Researcher: A tryptophan on one of the target's helices marks the site, beside a strand and a helix bearing leucine, phenylalanine and histidine. The target is a STAS/SEC14 domain-containing protein from Hymenobacter, and the binder is a nanobody, numbered sequentially along its chain.

Target: MLPFPTTVTEAYLTQYRPDLHILILRWLRPQTMPEIQASYAQLLVLSQEYGCARWLLDGRREGPLDLAVTHWLSDFFFPEAVRALAPQRVYMAALSSPARLQQFHSDATVAPAVTRALAPEQPYHTAVFLTEAEALIWLDAQPR

Starting binder: EVQLVESGGGLVQAGGSLRLSCVASGIDIDLTLMAWYRQPPGNERDWVATIFLGLIVYADSVKGRFTVSRDNAKNTLYLQMNSLEPEDTATYYCWDNPSNIWGQGTLVTVSS

Predicted complex (target, then binder):
């Protein structure tokens, strides 16, 4: 397995786990839209470098679900990542918080956008978890 | 292997009720994000409702008329449909998010 960089900023961490063949993106605090975009851009760079389309997205410390962020991810960034990483299928384990789940339940403006982003018709597959252990087990079962 | 089997569909008059069942094997429905979708004849599949960890979200078109519940002992997800309208006519599917598996669907026809 090749060594990989671990990037730690005040806002986020990226790490390639060669033992698991996954990329990890952890948000360390609530993020602005430019910070979110930067973290995902870095993730894609590493995905291309390591040939890895299996992502742990740790959003447990992210701020509230945001409509503009959700649309940008589902309409622009994730489709671009799918194109850039083809023919690999992109698998994302989204590690969420109870607060974000409650918002999904209670916020009628966000719920349809999140539902579309998770939809089975997407060219990528996002699965949602509250624990890292479950997320990692799921990623291990996905194609490398 | 994950399998989902829907049942309970049929012909019902407008204003009537039906309860759909989705029996799961190979997963624990209490631990996964699951959803009901429906596909009206000649149309694309529409989202109906999502359940995860006891939190349930409904599409606006069914809110107040449809209720999702589950029986963990039977590993079964339910969709109780009340005040049915002809526009509710569709094949109904349950879906498991982590496995990305669908059932074969159960047809509901609501006559006017």
């Amino acid at each position: 397995m090749l060594p990989f960089p671990t990037t730690v900023t005040e806002a986020y961490l990226t790490q390639y786990r060669p033992d698991l063949h996954i990329l990890i993106l952890r948000w360390l605090r609530p993020q602005t839209m430019p910070e979110i975009q930067a973290s995902y851009a870095q993730l894609l760079v590493l995905s291309q470098e390591y040939g890895c389309a299996r992502w742990l997205l740790d959003g447990r410390r992210e701020g509230p679900l945001d409509l503009a962020v959700t649309h940008w991810l589902s309409d622009f960034f994730f489709p671009e990542a799918v194109r850039a990483l083809a023919p690999q299928r992109v698998y994302m384990a989204a590690l969420s918080s109870p607060a974000r789940l409650q918002q999904f339940h209670s916020d009628a403006t966000v719920a349809p956008a999140v539902t579309r982003a998770l939809a089975p018709e997407q060219p990528y597959h996002t699965a949602v978890f509250l624990t890292e252990a479950e997320a990692l087990i799921w990623l291990d079962a996905q194609p490398r | 292997e994950v399998q989902l089997v829907e049942s309970g569909g049929g012909l019902v008059q407008a204003g009537g009720s039906l309860r759909l069942s989705c029996v799961a094997s190979g997963i624990d429905i209490d631990l996964t994000l699951m959803a009901w979708y429906r596909q009206p004849p000649g149309n694309e599949r529409d989202w109906v409702a999502t359940i995860f960890l006891g939190l349930i979200v409904y599409a606006d078109s069914v809110k107040g008329r449809f209720t999702v519940s589950r029986d963990n002992a039977k590993n079964t997800l339910y969709l109780q449909m009340n005040s049915l309208e002809p526009e509710d006519t569709a094949t109904y599917y349950c879906w498991d998010n982590p496995s990305n598996i669908w059932g074969q669907g159960t047809l509901v026809t609501v006559s006017s």

Modeller: Every structure and binding outcome here is computed, and none is measured. Each candidate is compared with the baseline, the best design so far. Substitutions are always in the binder.

Researcher: Binder Trp95 rests on target Pro120, and binder Pro98 makes a backbone hydrogen bond to target Trp138. How would Trp95Leu/Pro98Tyr in CDR3 change the interaction?

Modeller: It is predicted to weaken it greatly, leaving no reliable pose. Losing the broad indole or the loop-stiffening proline could be responsible.

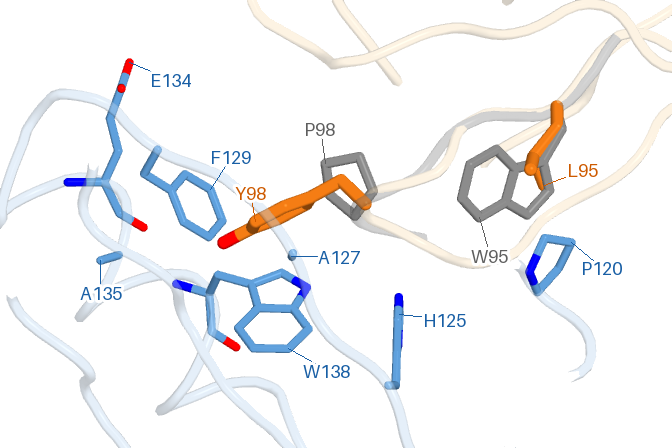
Trp95Leu/Pro98Tyr is overlaid on the baseline pose near target Pro120 and Trp138, with old side chains gray, new ones orange and target residues blue. These views use one predicted model apiece and draw its polar contacts as dashes; the discussion ignores those that don't recur across predictions.

Researcher: What would you anticipate from Leu31Thr/Ile56Ser? Leu31 in CDR1 has no lasting contact, and Ile56 in CDR2 hydrogen-bonds through its backbone to target His105.

Modeller: A predicted improvement, making this the baseline. Thr31 grazes target Glu134 and Ser56 keeps the backbone bond, though binder Val57 leaves His105. Shedding underused hydrophobic side chains may help, but neither substitution is isolated.

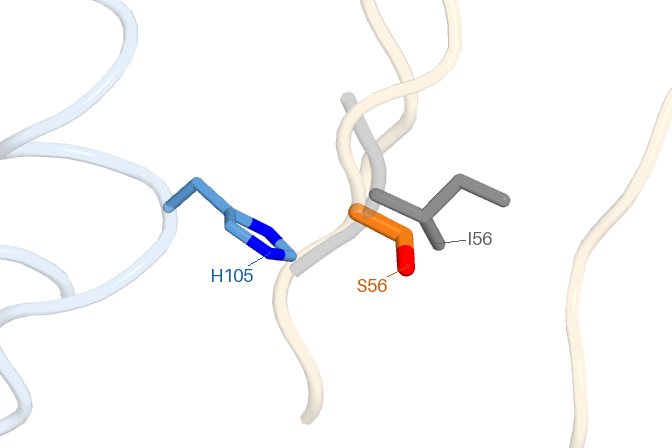
Ile56Ser is shown beside target His105.

Researcher: Leu33 in CDR1 brushes target Leu118 and Val128. Is Leu33Ile enhancing, neutral or detrimental?

Modeller: Strongly detrimental, by prediction. Ile33 sits against Val128, and CDR2 even gains contacts, so the contacts don't explain it. Branching nearer the backbone may fit poorly here.

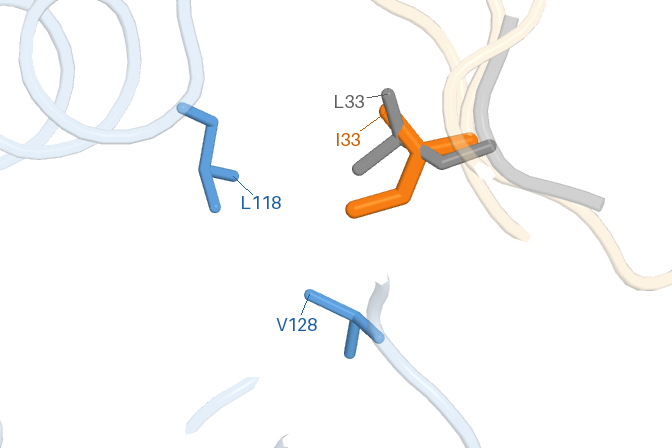
Leu33Ile is shown with target Leu118 and Val128.

Researcher: Phe52 in CDR2 lies against target Leu101 and Val128, while binder Pro98 bonds to target Trp138. Does Phe52His/Pro98Thr improve or worsen binding?

Modeller: It worsens predicted binding sharply. His52 keeps both partners, and Thr98 keeps the bond while adding packing on target Phe129 and Trp138. Polar histidine may suit those hydrocarbon neighbours badly, or the loop may need proline.

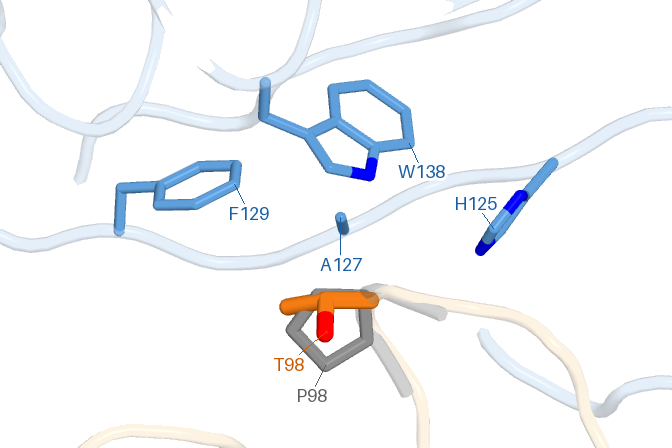
Pro98Thr is shown near target Phe129 and Trp138.

Researcher: What's the verdict on Asn97Gly/Pro98Lys? Besides that proline's bond, this involves Asn97, which hydrogen-bonds to target His125, Thr126 and Val128 and rests on Ala127.

Modeller: Very unfavorable in the prediction, with no dependable pose. Glycine has no amide side chain to bond to the strand's backbone, and both substitutions probably loosen CDR3.

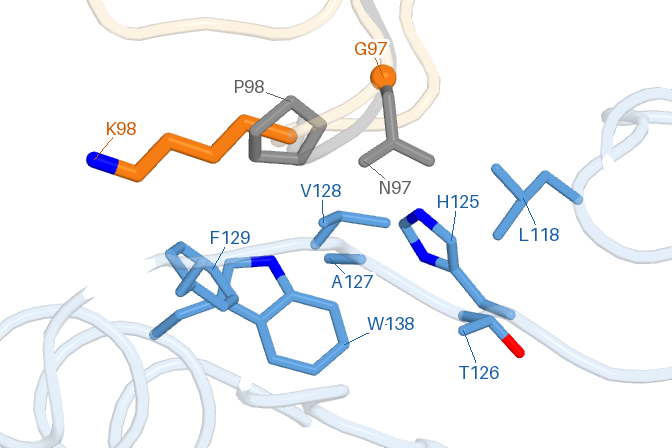
Asn97Gly/Pro98Lys is overlaid on the baseline pose near target His125, Val128 and Trp138.

Researcher: Leu53 in CDR2 touches target Leu101 and Leu130. How would Leu53Asp change the interaction?

Modeller: It is expected to strengthen it, and this becomes the baseline. Asp53 keeps both leucines, binder Thr31 now hydrogen-bonds to target Glu134, and binder Phe52 reaches target Phe129 and Leu130. Aspartate is no natural partner for leucine, so the benefit may come from neighbouring residues settling better.

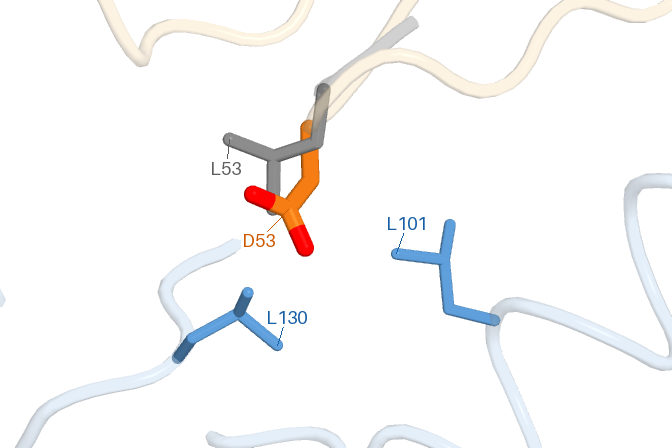
Leu53Asp is shown with target Leu101 and Leu130.

Researcher: What do you expect from Phe52His/Leu55Met/Ser56Gly/Asn97Val? On the target, Phe52 covers Leu101 and Val128 through Leu130, Leu55 meets Leu101, Gln102 and His105, Ser56 bonds to His105, and Asn97 bonds to the strand.

Modeller: A steep predicted decline, without a trustworthy pose. Valine cannot make asparagine's side-chain hydrogen bonds, though any of the substitutions could contribute.

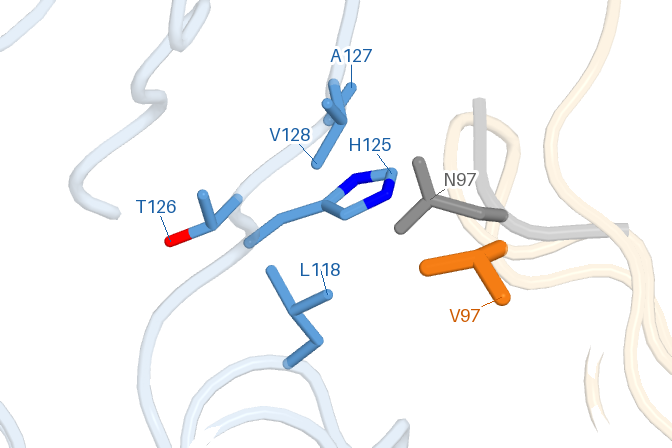
Asn97Val is overlaid on the baseline pose beside target His125 through Val128.

Researcher: Asp53 contacts target Leu101 and Leu130, and Ser99 in CDR3 skims target His125. How do you classify Asp53Ile/Ser99Phe?

Modeller: As highly detrimental to modelled affinity. Ile53 keeps only Leu101, and Phe99 still just skims His125. The Thr31 bond and extra Phe52 packing that arrived with aspartate disappear, consistent with an indirect role for Asp53, though Phe99 may share the blame.

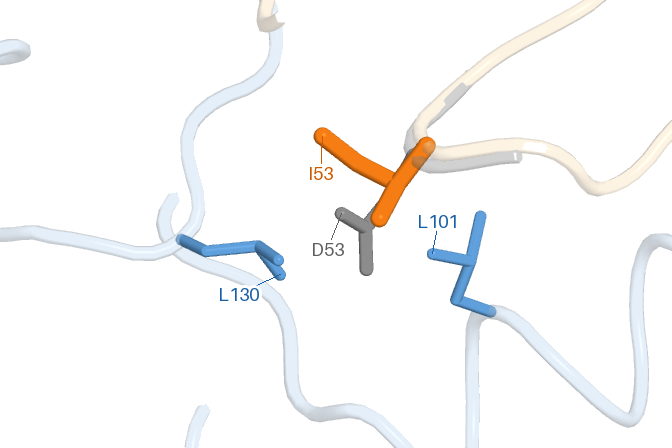
Asp53Ile is shown with target Leu101 and Leu130.

Researcher: Thr31 bonds to target Glu134, and Leu55 lies along target Leu101, Gln102 and His105. Is Thr31Leu/Leu55His better or worse?

Modeller: Worse, in the prediction. His55 gains a hydrogen bond to Gln102, but Leu31 only grazes Glu134, and binder Phe52 loses target Phe129. Removing the hydroxyl that partners the glutamate plausibly contributes.

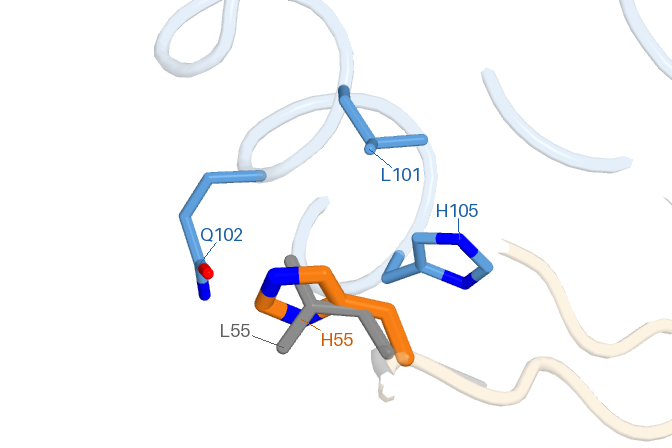
Leu55His is shown with target Leu101, Gln102 and His105.

Researcher: What's the verdict on Leu33Ser/Leu55Trp/Trp95Phe/Pro98Ala? In order, the old residues meet the target at Val128, the His105 helix, Pro120 and Trp138.

Modeller: Much weaker predicted binding, and no convincing pose. Three side chains shrink while another grows, so lost packing and crowding are both possible.

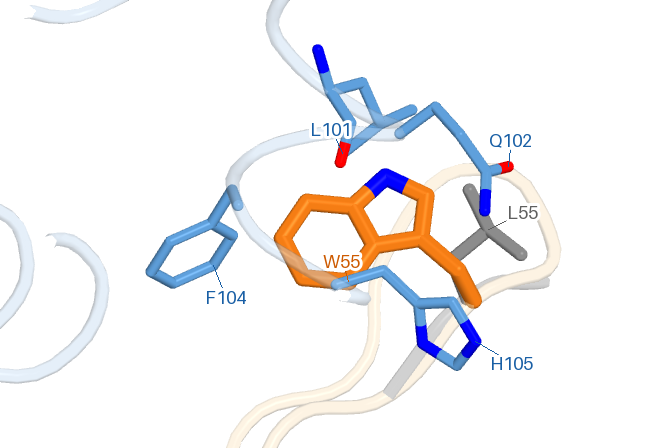
Leu55Trp is overlaid on the baseline pose near target Leu101, Gln102 and His105.

Researcher: How would Thr32His/Phe52Ile/Leu55Tyr/Val57Ala change things? Thr32 has no stable partner. On the target, Phe52 spans Leu101 and Val128 through Leu130, Leu55 lines the His105 helix, and Val57 touches Phe104 and His105.

Modeller: It should strengthen predicted binding, and all four carry into the baseline. His32 finds no partner, Ile52 keeps Leu101 and Val128, Tyr55 retains leucine's partners, and Ala57 keeps Phe104. Binder Trp47 gains target Ala111, while binder Tyr37 leaves target Pro120 and Asp53 leaves Leu101. Smaller residues at 52 and 57 may seat the helix better, but the credit can't be divided.

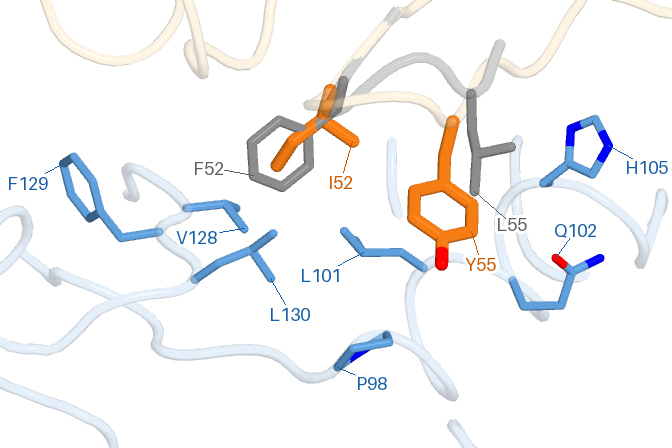
Phe52Ile and Leu55Tyr are shown near target Leu101, His105 and Val128.

Researcher: What would you anticipate from Thr31Ser/Thr50Ser/Ile52Val/Tyr55Thr? On the target, Thr31 bonds to Glu134, Thr50 touches Phe104, Ile52 bridges Leu101 and Val128, and Tyr55 covers Leu101, Gln102 and His105.

Modeller: A large predicted decline. Ser31 loses Glu134 despite its hydroxyl, Ser50 merely brushes target Thr115, Val52 loses Val128, and Thr55 loses Leu101. Every side chain shrinks, probably leaving the interface underfilled.

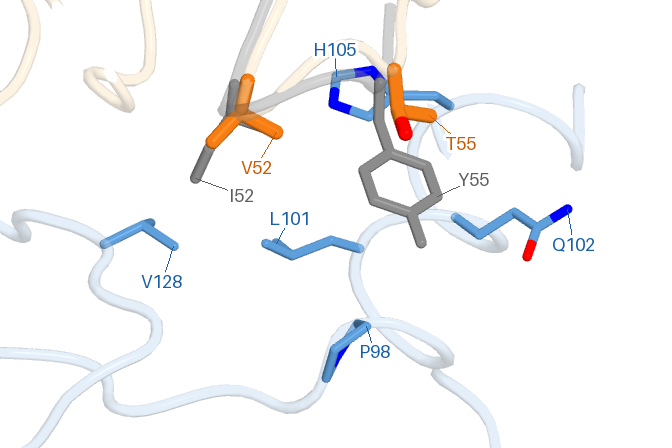
Ile52Val and Tyr55Thr are shown near target Leu101, His105 and Val128.

Researcher: Ser56 has its backbone bond to target His105. How would you class Ser56His?

Modeller: Neutral in the prediction, so serine stays. His56 keeps the bond and adds packing on His105, while binder Pro98 picks up target Phe129. The bond survives with isoleucine, serine or histidine, suggesting that the backbone matters most here.

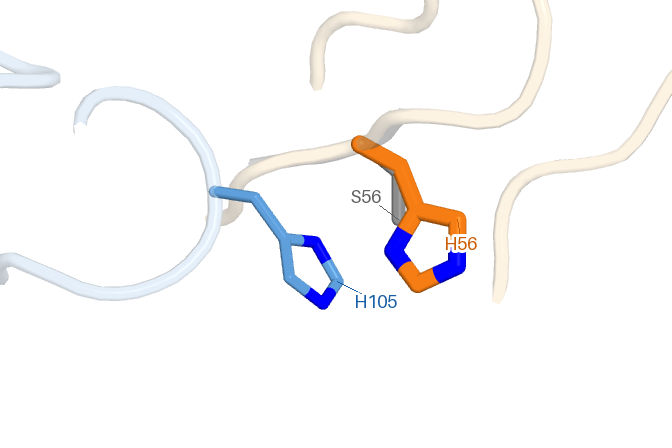
Ser56His is shown beside target His105.

Researcher: Does Leu33Thr/Asp53Gln/Ser56Asp/Trp95Met help or hurt? The old residues engage target Val128, Leu130, His105 and Pro120, respectively.

Modeller: It hurts predicted binding badly, and the pose becomes uncertain. Threonine branches early, like isoleucine at 33, and methionine offers Pro120 no ring, but neither explanation is tested alone.

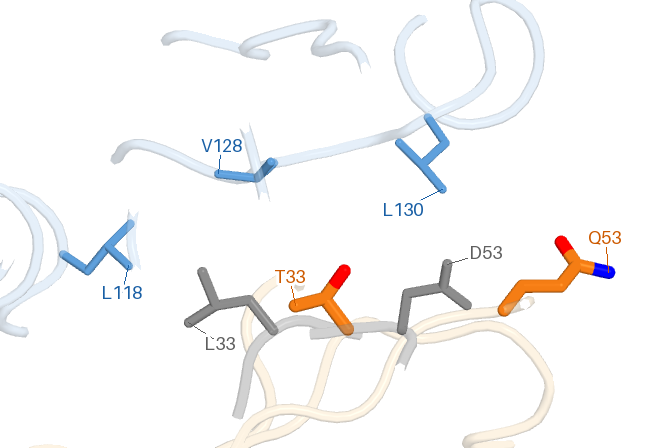
Leu33Thr and Asp53Gln are shown near target Leu118, Val128 and Leu130.

Researcher: Ala57 in CDR2 rests against target Phe104. What's the verdict on Ala57Leu?

Modeller: Strongly unfavorable for computed affinity. Leu57 keeps Phe104 and reaches target Ala111, which binder Trp47 loses, while binder Tyr37 regains target Pro120. The longer side chain probably crowds this spot and shifts the binder.

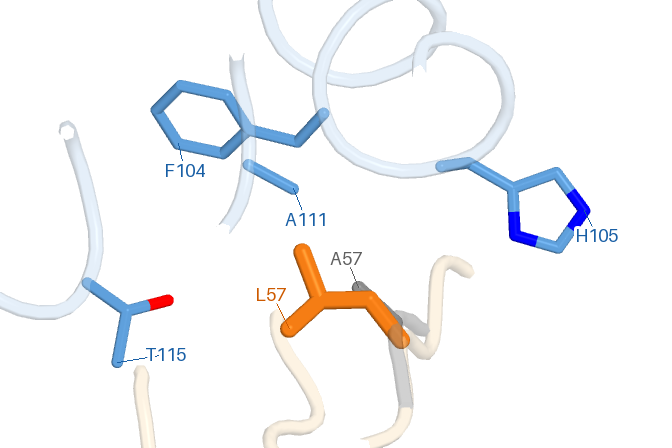
Ala57Leu is shown with target Phe104, His105, Ala111 and Thr115.

Researcher: How would Ile52Lys/Asp53Phe/Asn97Lys/Pro98Val change the interaction? On the target, Ile52 touches Leu101 and Val128, Asp53 touches Leu130, Asn97 bonds to the strand, and Pro98 bonds to Trp138.

Modeller: It is predicted to weaken it severely, with no credible pose. Likely costs include a charge on a hydrophobic patch and the loss of asparagine's hydrogen bonds.

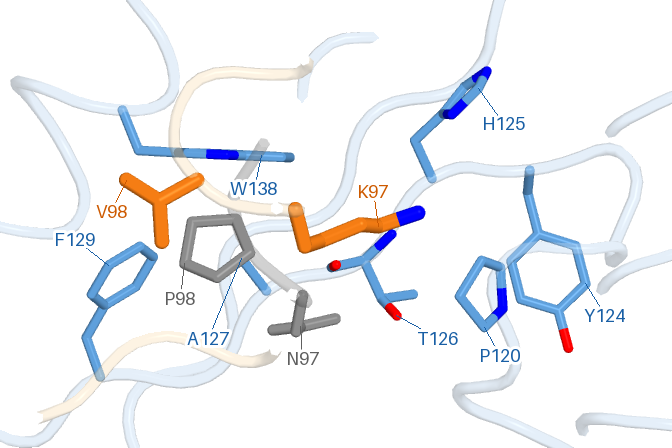
Asn97Lys and Pro98Val are shown near target His125, Ala127 and Trp138.

Researcher: Neither Asp30 in CDR1 nor Gly54 in CDR2 holds a target contact. What do you anticipate from Asp30Ser/Gly54Glu?

Modeller: Essentially no predicted change, so the baseline stays. Binder Pro98 gains target Phe129, but neither new residue engages the target, which probably explains the tolerance.

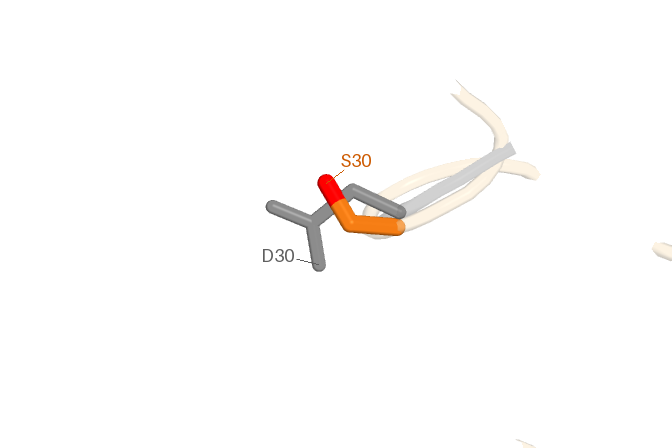
Asp30Ser is shown with no target residue close enough to draw.

Researcher: Which design comes out best?

Modeller: The one carrying Leu31Thr/Thr32His/Phe52Ile/Leu53Asp/Leu55Tyr/Ile56Ser/Val57Ala. It is predicted to bind far better than the start, with a confidently modelled interface.

Final binder: EVQLVESGGGLVQAGGSLRLSCVASGIDIDTHLMAWYRQPPGNERDWVATIIDGYSAYADSVKGRFTVSRDNAKNTLYLQMNSLEPEDTATYYCWDNPSNIWGQGTLVTVSS

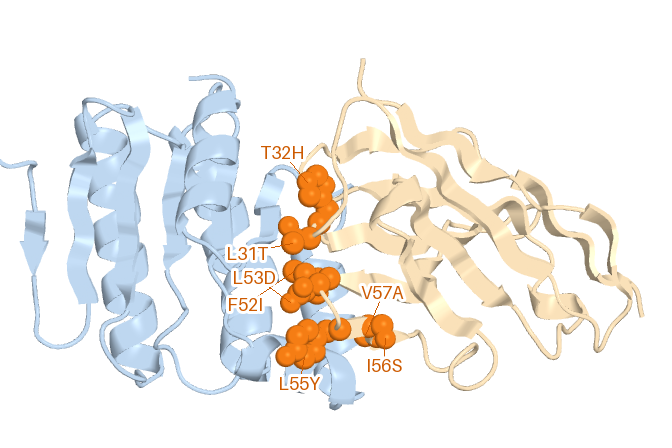
The whole final complex shows the target in pale blue, the binder in pale orange and the changed side chains as orange spheres.

Researcher: What does this target want from a binder?

Modeller: The predictions favor keeping CDR3 intact: Asn97 with its amide on the target strand, Pro98 beside target Trp138, and Trp95 on target Pro120. Every candidate altering them fares much worse, though always with several substitutions at once.

On the target's hydrophobic surface, they favor Leu33 against Val128, Ile52 bridging Leu101 and Val128, Tyr55 along the His105 helix, and Thr50 and a small Ala57 against Phe104. They also favor Thr31 bonding to target Glu134, and Asp53, whose benefit looks indirect. Binder position 56 mainly supplies its backbone, while 30 and 54 appear tolerant.

The clearest things to avoid are isoleucine at 33 and leucine at 57. Polar residues at 52 and shrinking several packing residues together also look risky, and added contacts alone are a poor guide to predicted binding.